# Point mutations in a minibinder against phosphoglycerate mutase

The starting design is a helical minibinder of 68 residues, and the model cannot say with confidence how it sits on its target, the 2,3-diphosphoglycerate-dependent phosphoglycerate mutase from Bacillota. All structures and effects described here are computed predictions that no experiment has checked.

Target sequence: MGNKVTIYFIRHGETYLNKYKKMQGWSDAPLTQKGEEDAIATGKRLENEKFDVIYTSDLGRTIRTANLILAENTYRDETKIIPTYEFRETFYGSLDGSFCDYVYGKVAKNKNIEVRDIFTTLSLDEIALAIKDVDQANEAETQKEVESRLNKGLEMILNKHQDDSKLMVVTHGNVIRTIVHMVDETIPVKQELKNSGVTTITYENGVGKVVAFNE

Starting binder: MKKYTLEELDQMAKNAWYIYVFMDGNEKYKNLTWEELKKDEEGFKEFLKEFKELYPDLHKQYTEKIGL

Predicted starting complex, target first:
């Protein structure tokens, strides 16, 4: 008998910081109209799925996205949304909220590479360290720090939920990439995640298997 | 307001374009180089529209120097 938990990971909808190409870690902004429309569309696609609980990060963009999704759901009156610190996006330190081209330009210059190479050749760990190296406050998270708190968050929710539970986690792009990579290193994760994309992972006795990625 | 050389402006435009491609997940342009994009009239025009929206002063300097 397996203790099977199925988790639907969903990236939050587009925000104004996404729209203006800003580093959106712990910085937060409202969803754009497109971001709201995409969340509603995801909610309609999932309208007959029963989720025992919905977790979010504690950042407003994930909470708003989760509320829009749940509002379309047949089971909405039975389902709670639980904001969860451990599912926050990566923190970019003093660079959080800065224009992406400023930050990645500094990274590229510091490493003596092209901006393209950041996305095509560096690992998630190398990217996080490279951003931290140019963060003058030295407060940006490493990828290992992100992994550590994500593991704590996953352990907490997997310990609370048993046999045939189905959960939703509304969270962030690098969080989903990181969780997929922790479960299966063979899956390429550096692609930009589709708005409304659903990533499904089953956990059987604590062992994850990626069922679908960015669908 | 700082004036930039064409070389500096081209490098800034190039960096912005790579960020747009990878952050927006644009599969259509993912495998092009910057030089190939500049020869793709429709693709380059589309990029310049977005660049203008984010960086109007840089866009103005850049397009003046490349004859647009």
């Amino acid at each position: 008998m397996g203790n099977k938990v199925t988790i639907y990971f969903i990236r939050h909808g587009e925000t104004y910081l996404n729209k203006y190409k800003k580093m959106q870690g712990w910085s937060d902004a409202p969803l754009t109209q497109k971001g709201e429309e995409d969340a509603i569309a995801t909610g309609k696609r999932l309208e007959n799925e029963k989720f025992d609980v919905i977790y979010t990060s504690d950042l407003g963009r994930t909470i708003r996205t989760a509320n829009l999704i749940l509002a379309e759901n047949t089971y909405r009156d039975e389902t709670k949304i639980i904001p969860t610190y451990e599912f926050r996006e990566t923190f970019y330190g003093s660079l959080d909220g800065s224009f992406c081209d400023y930050v990645y330009g500094k990274v590229a210059k510091n490493k003596n590479i092209e901006v393209r190479d950041i996305f095509t050749t560096l690992s998630l760990d190398e990217i996080a360290l490279a951003i931290k190296d140019v963060d003058q406050a030295n407060e940006a998270e490493t990828q290992k720090e992100v992994e550590s708190r994500l593991n704590k968050g996953l352990e907490m929710i997997l310990n609370k939920h048993q046999d045939d539970s189905k959960l939703m986690v509304v969270t962030h792009g690098n969080v989903i990439r990181t969780i997929v990579h922790m479960v299966d290193e063979t899956i390429p994760v550096k692609q930009e995640l589709k708005n409304s994309g659903v990533t499904t992972i089953t956990y059987e006795n604590g062992v994850g298997k990626v069922v679908a990625f960015n669908e | 307001m700082k004036k930039y050389t064409l070389e500096e402006l081209d490098q800034m435009a190039k960096n912005a374009w790579y960020i747009y491609v990878f952050m927006d997940g644009n599969e259509k342009y993912k495998n092009l180089t910057w030089e190939e994009l500049k020869k793709d009239e429709e693709g380059f025009k589309e990029f310049l529209k977005e660049f203008k929206e984010l960086y109007p002063d840089l866009h103005k300097q850049y397009t003046e120097k490349i004859g647009l």

Each round makes one binder mutation in the working design, meaning the best variant so far.

## Round 1: D24T

D24 lies in the binder's first helix, with no reliable contacts to report. D24T is predicted to yield a binder about equivalent to the working design, so aspartate stays. Removing this negative charge leaves the placement uncertain.

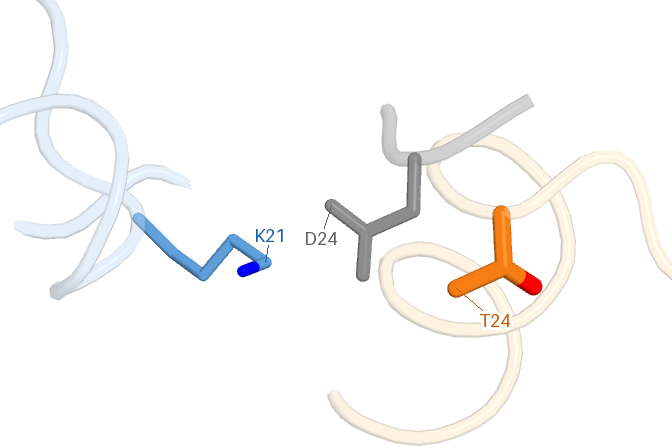
D24T near target K21, with the old side chain in gray, the new one in orange and the target residue in blue. Dashes in these pictures mark polar contacts in a single prediction; the description keeps to bonds found in a majority of the models.

## Round 2: I19W

I19, also in helix 1 and without a defined partner, becomes tryptophan. The binder bearing I19W is expected to engage the target less tightly than the working design. The large indole may be hard to accommodate, though no dependable pose confirms that.

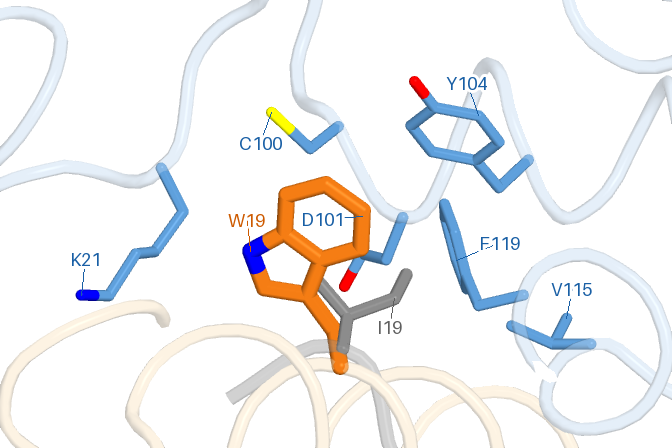
I19W with target K21, C100, D101, Y104, V115 and F119.

## Round 3: K14M

This mutation removes the charge from K14, a helix 1 residue whose contacts are unresolved. Against the working design, K14M ranks lower for predicted binding. The pose stays uncertain, but methionine is similar in length, which suggests the charge matters.

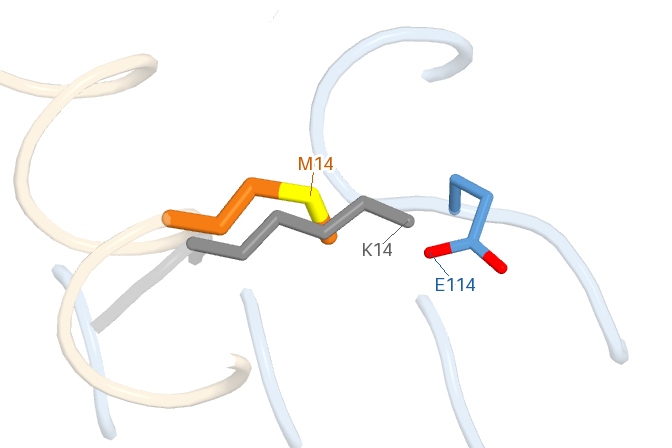
K14M beside target E114.

## Round 4: I19P

The isoleucine at 19, still without assigned contacts, becomes proline. I19P yields a looser binder in the model. No clear pose emerges. Proline lacks a backbone amide hydrogen and may disturb helix 1.

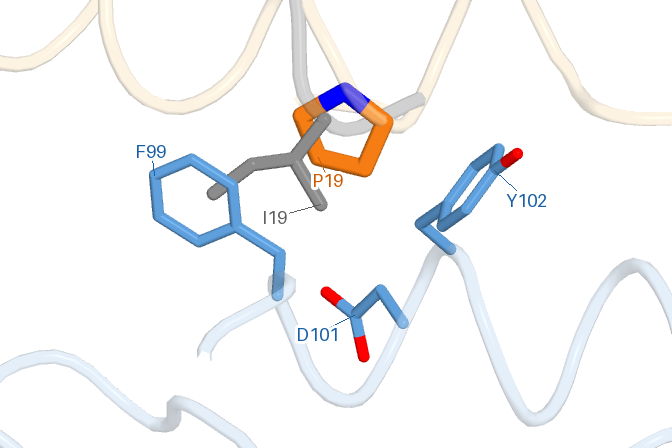
I19P with target F99, D101 and Y102, the old binder superimposed on the new pose.

## Round 5: G25K

G25 sits in the loop after helix 1, with no established partner. With G25K, the binder is predicted to hold the target less tightly than the working design. There are no trustworthy contacts to explain this, but the loop may need glycine's backbone freedom.

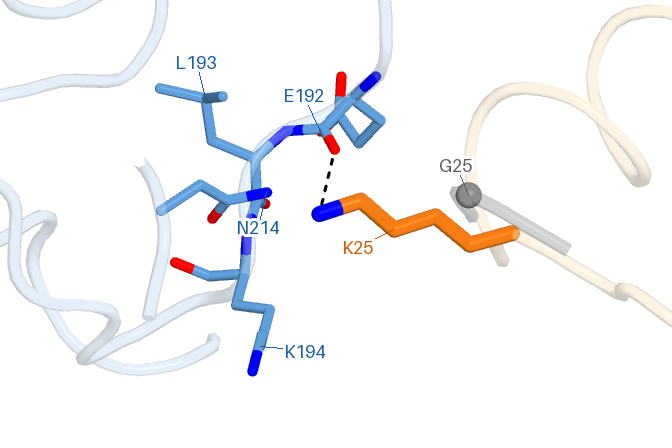
G25K with target E192, L193, K194 and N214.

## Round 6: M23E

M23, late in helix 1 and likewise unplaced, becomes an acid. Compared with the working design, M23E ranks lower for computed binding. Placement remains doubtful, so a preference for a nonpolar side chain here is only an inference.

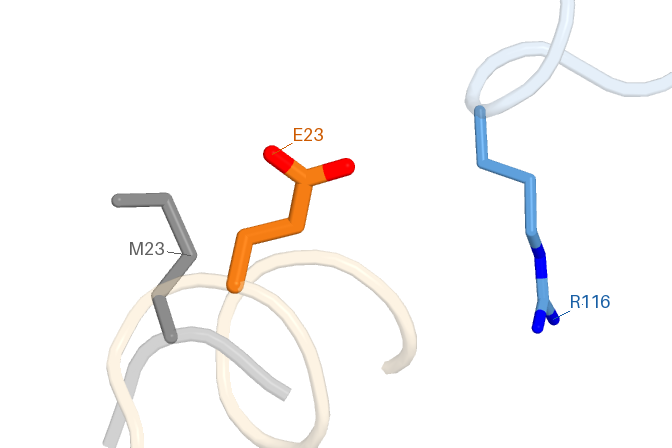
M23E near target R116, with the old binder overlaid on the new pose.

## Round 7: K14N

K14, its partners still undefined, becomes a short, neutral amide. K14N is expected to give a looser binder. The pose is again unsettled, but both replacements tried here remove a positive charge, a plausible shared cause.

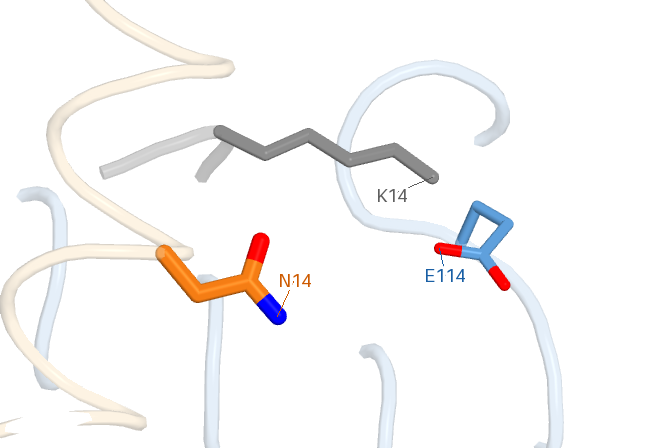
K14N beside target E114.

## Round 8: M23V

M23, with no firm contacts to go on, becomes a shorter, branched hydrophobe. The M23V binder is modelled as engaging less tightly than the working design, and its position is unclear. Nonpolar character alone seems insufficient; methionine's reach or helix preference may count too.

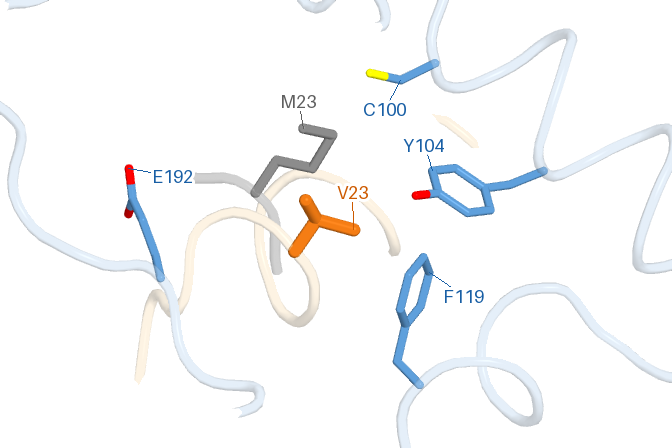
M23V with target C100, Y104, F119 and E192.

## Round 9: L54P

L54 in helix 3, which has no assigned contacts, becomes proline. L54P ranks about level with the working design for predicted binding and is not kept. P54 rests against target Y20, so a definable contact does not necessarily bring a gain.

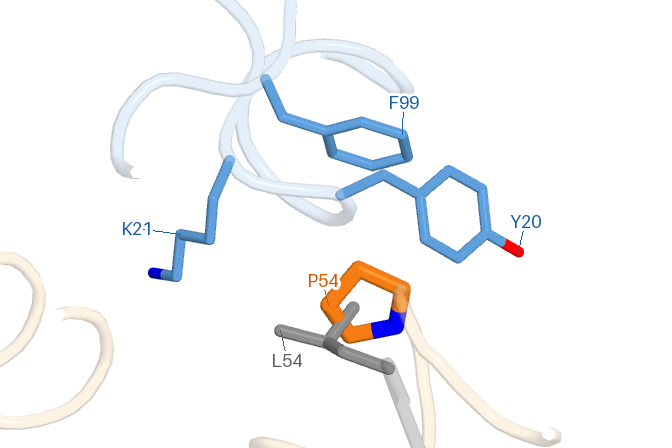
L54P with target Y20, K21 and F99.

## Round 10: F22Y

This mutation adds a hydroxyl to F22 in helix 1, whose partners are unresolved. F22Y yields a roughly equivalent binder in the model. The pose is still uncertain, and the starting sequence remains the working design.

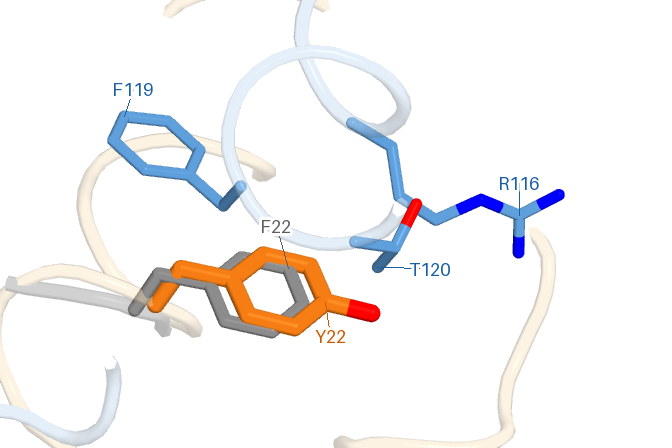
F22Y with target R116, F119 and T120.

## Round 11: Y18Q

Y18, a helix 1 aromatic without dependable contacts, becomes glutamine. The binder bearing Y18Q is predicted to engage more tightly than the working design, and the mutation is carried forward.

The binder now has a well-defined pose. Q18 hydrogen-bonds to target E114 and to the backbone of target V115 and R116, while packing against those two residues. A slim amide that both donates and accepts hydrogen bonds probably suits this junction of loop and helix better than a bulky ring.

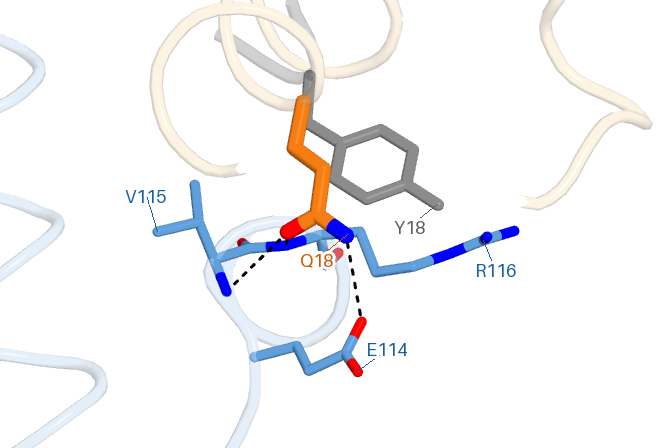
Y18Q with target E114, V115 and R116.

## Round 12: F22I

In the new working design, F22 lies against target R116 and F119. Benchmarked against it, F22I ranks higher for predicted binding and is kept.

I22 touches the same pair, but other contacts shift. Binder A16, W17 and Y20 now meet target D101, R116 and K21, respectively. Binder M23 loses its packing with target F119, as does binder D24 with target K21. Since tyrosine made little difference earlier, the smaller side chain may be what lets helix 1 settle more favorably.

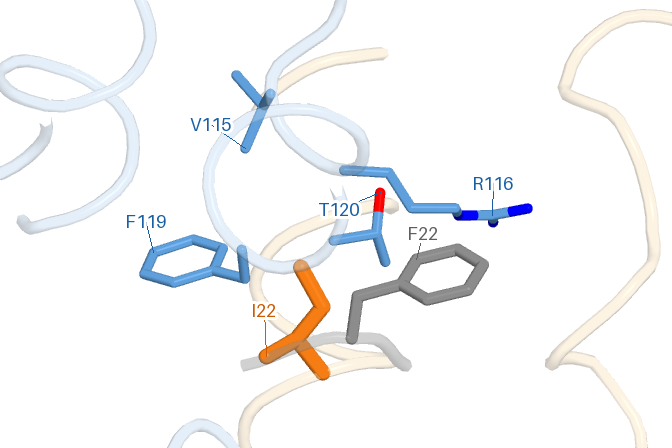
F22I with target V115, R116, F119 and T120.

## Round 13: M23K

M23 now nestles against target K21 and C100. M23K is predicted to yield a far looser binder, so methionine stays. The model can no longer place the binder reliably. Repulsion from target K21 could contribute, but glutamate and valine also lost ground, which points more broadly to a need for a long, uncharged side chain.

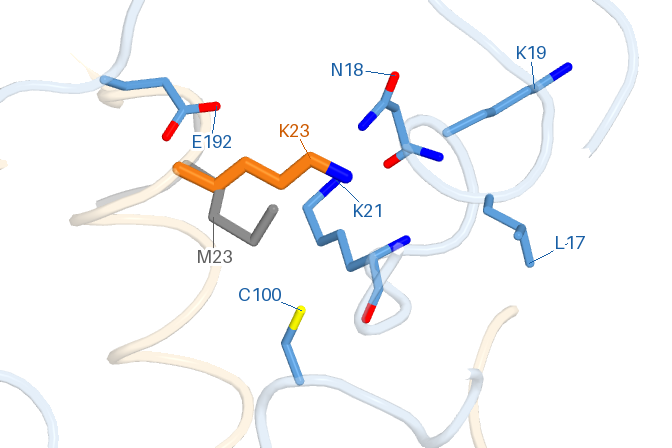
M23K superimposed on the earlier design's pose, with target residues including N18, K21, C100 and E192.

## Round 14: Y55H

Y55, in a binder loop, contacts target F99 and D101 and hydrogen-bonds to the latter. The Y55H binder is expected to engage far more tightly than the working design, and it takes over that role.

H55 keeps the same interactions, and binder L54 gains packing against target K21. The smaller ring may let helix 3 sit closer, although the contacts do not fully explain so large a gain.

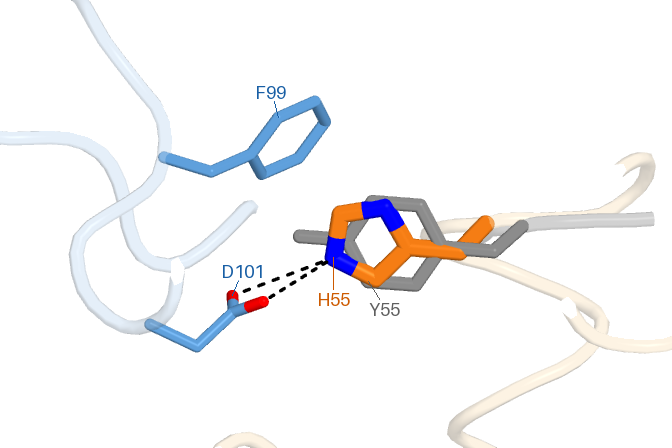
Y55H with target F99 and D101.

## Round 15: A16H

A16 in helix 1 touches target D101. Against the working design, A16H ranks far lower for predicted binding, and alanine is retained.

H16 keeps that packing and adds a hydrogen bond to target D101. However, binder K14 stops packing against target E114, and target K21 loses both its salt bridge with binder E50 and its packing with binder L54. The extra bulk probably shifts the binder, gaining one bond at the expense of the wider interface.

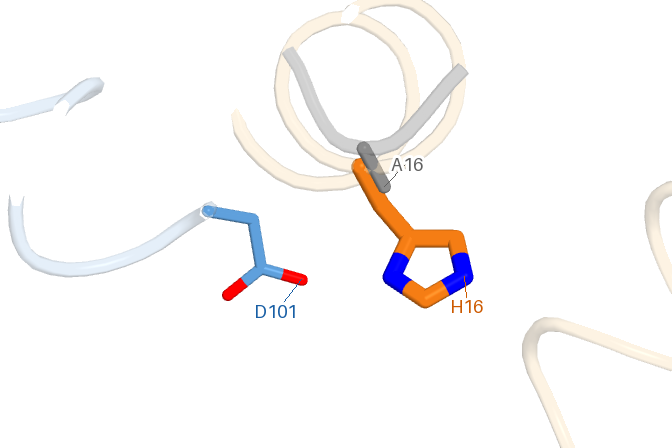
A16H beside target D101.

## The resulting design

The best design overall is Y18Q/F22I/Y55H. It ranks far above the start for predicted binding and has a confidently modelled interface.

Final binder: MKKYTLEELDQMAKNAWQIYVIMDGNEKYKNLTWEELKKDEEGFKEFLKEFKELHPDLHKQYTEKIGL

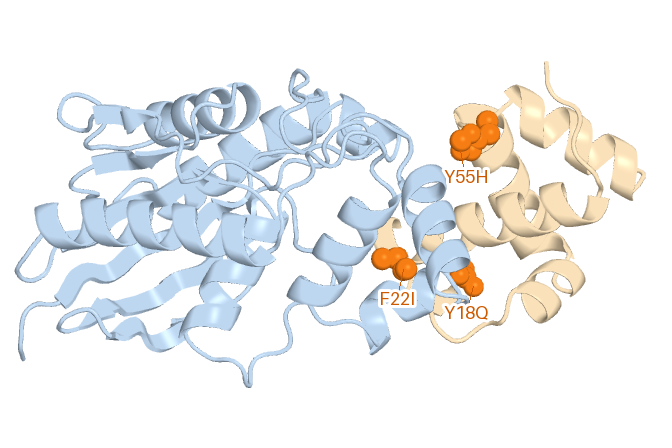
The whole final complex, with the target in pale blue, the binder in pale orange and the side chains that differ from the start as orange spheres.

## What this target wants from a binder

The predictions favor an interface carried mainly by helix 1. Glutamine at binder position 18 supplies hydrogen bonds to target E114 and the adjoining backbone, and a compact hydrophobe at 22 meets target R116 and F119. Binder I19 fits against target C100, D101, Y104 and V115, while the long, neutral M23 reaches target K21 and C100. Outside that helix, a small polar ring at 55 is favored against target F99 and D101.

Complementary charges flank this packing: binder K14 pairs with target E114, and binder D24 and E50 pair with target K21.

The predictions argue against charge or a short side chain at 23 and against histidine's bulk at 16. They also disfavor tryptophan or proline at 19, neutralizing K14 and putting lysine at 25, though those comparisons come from designs without a reliable pose.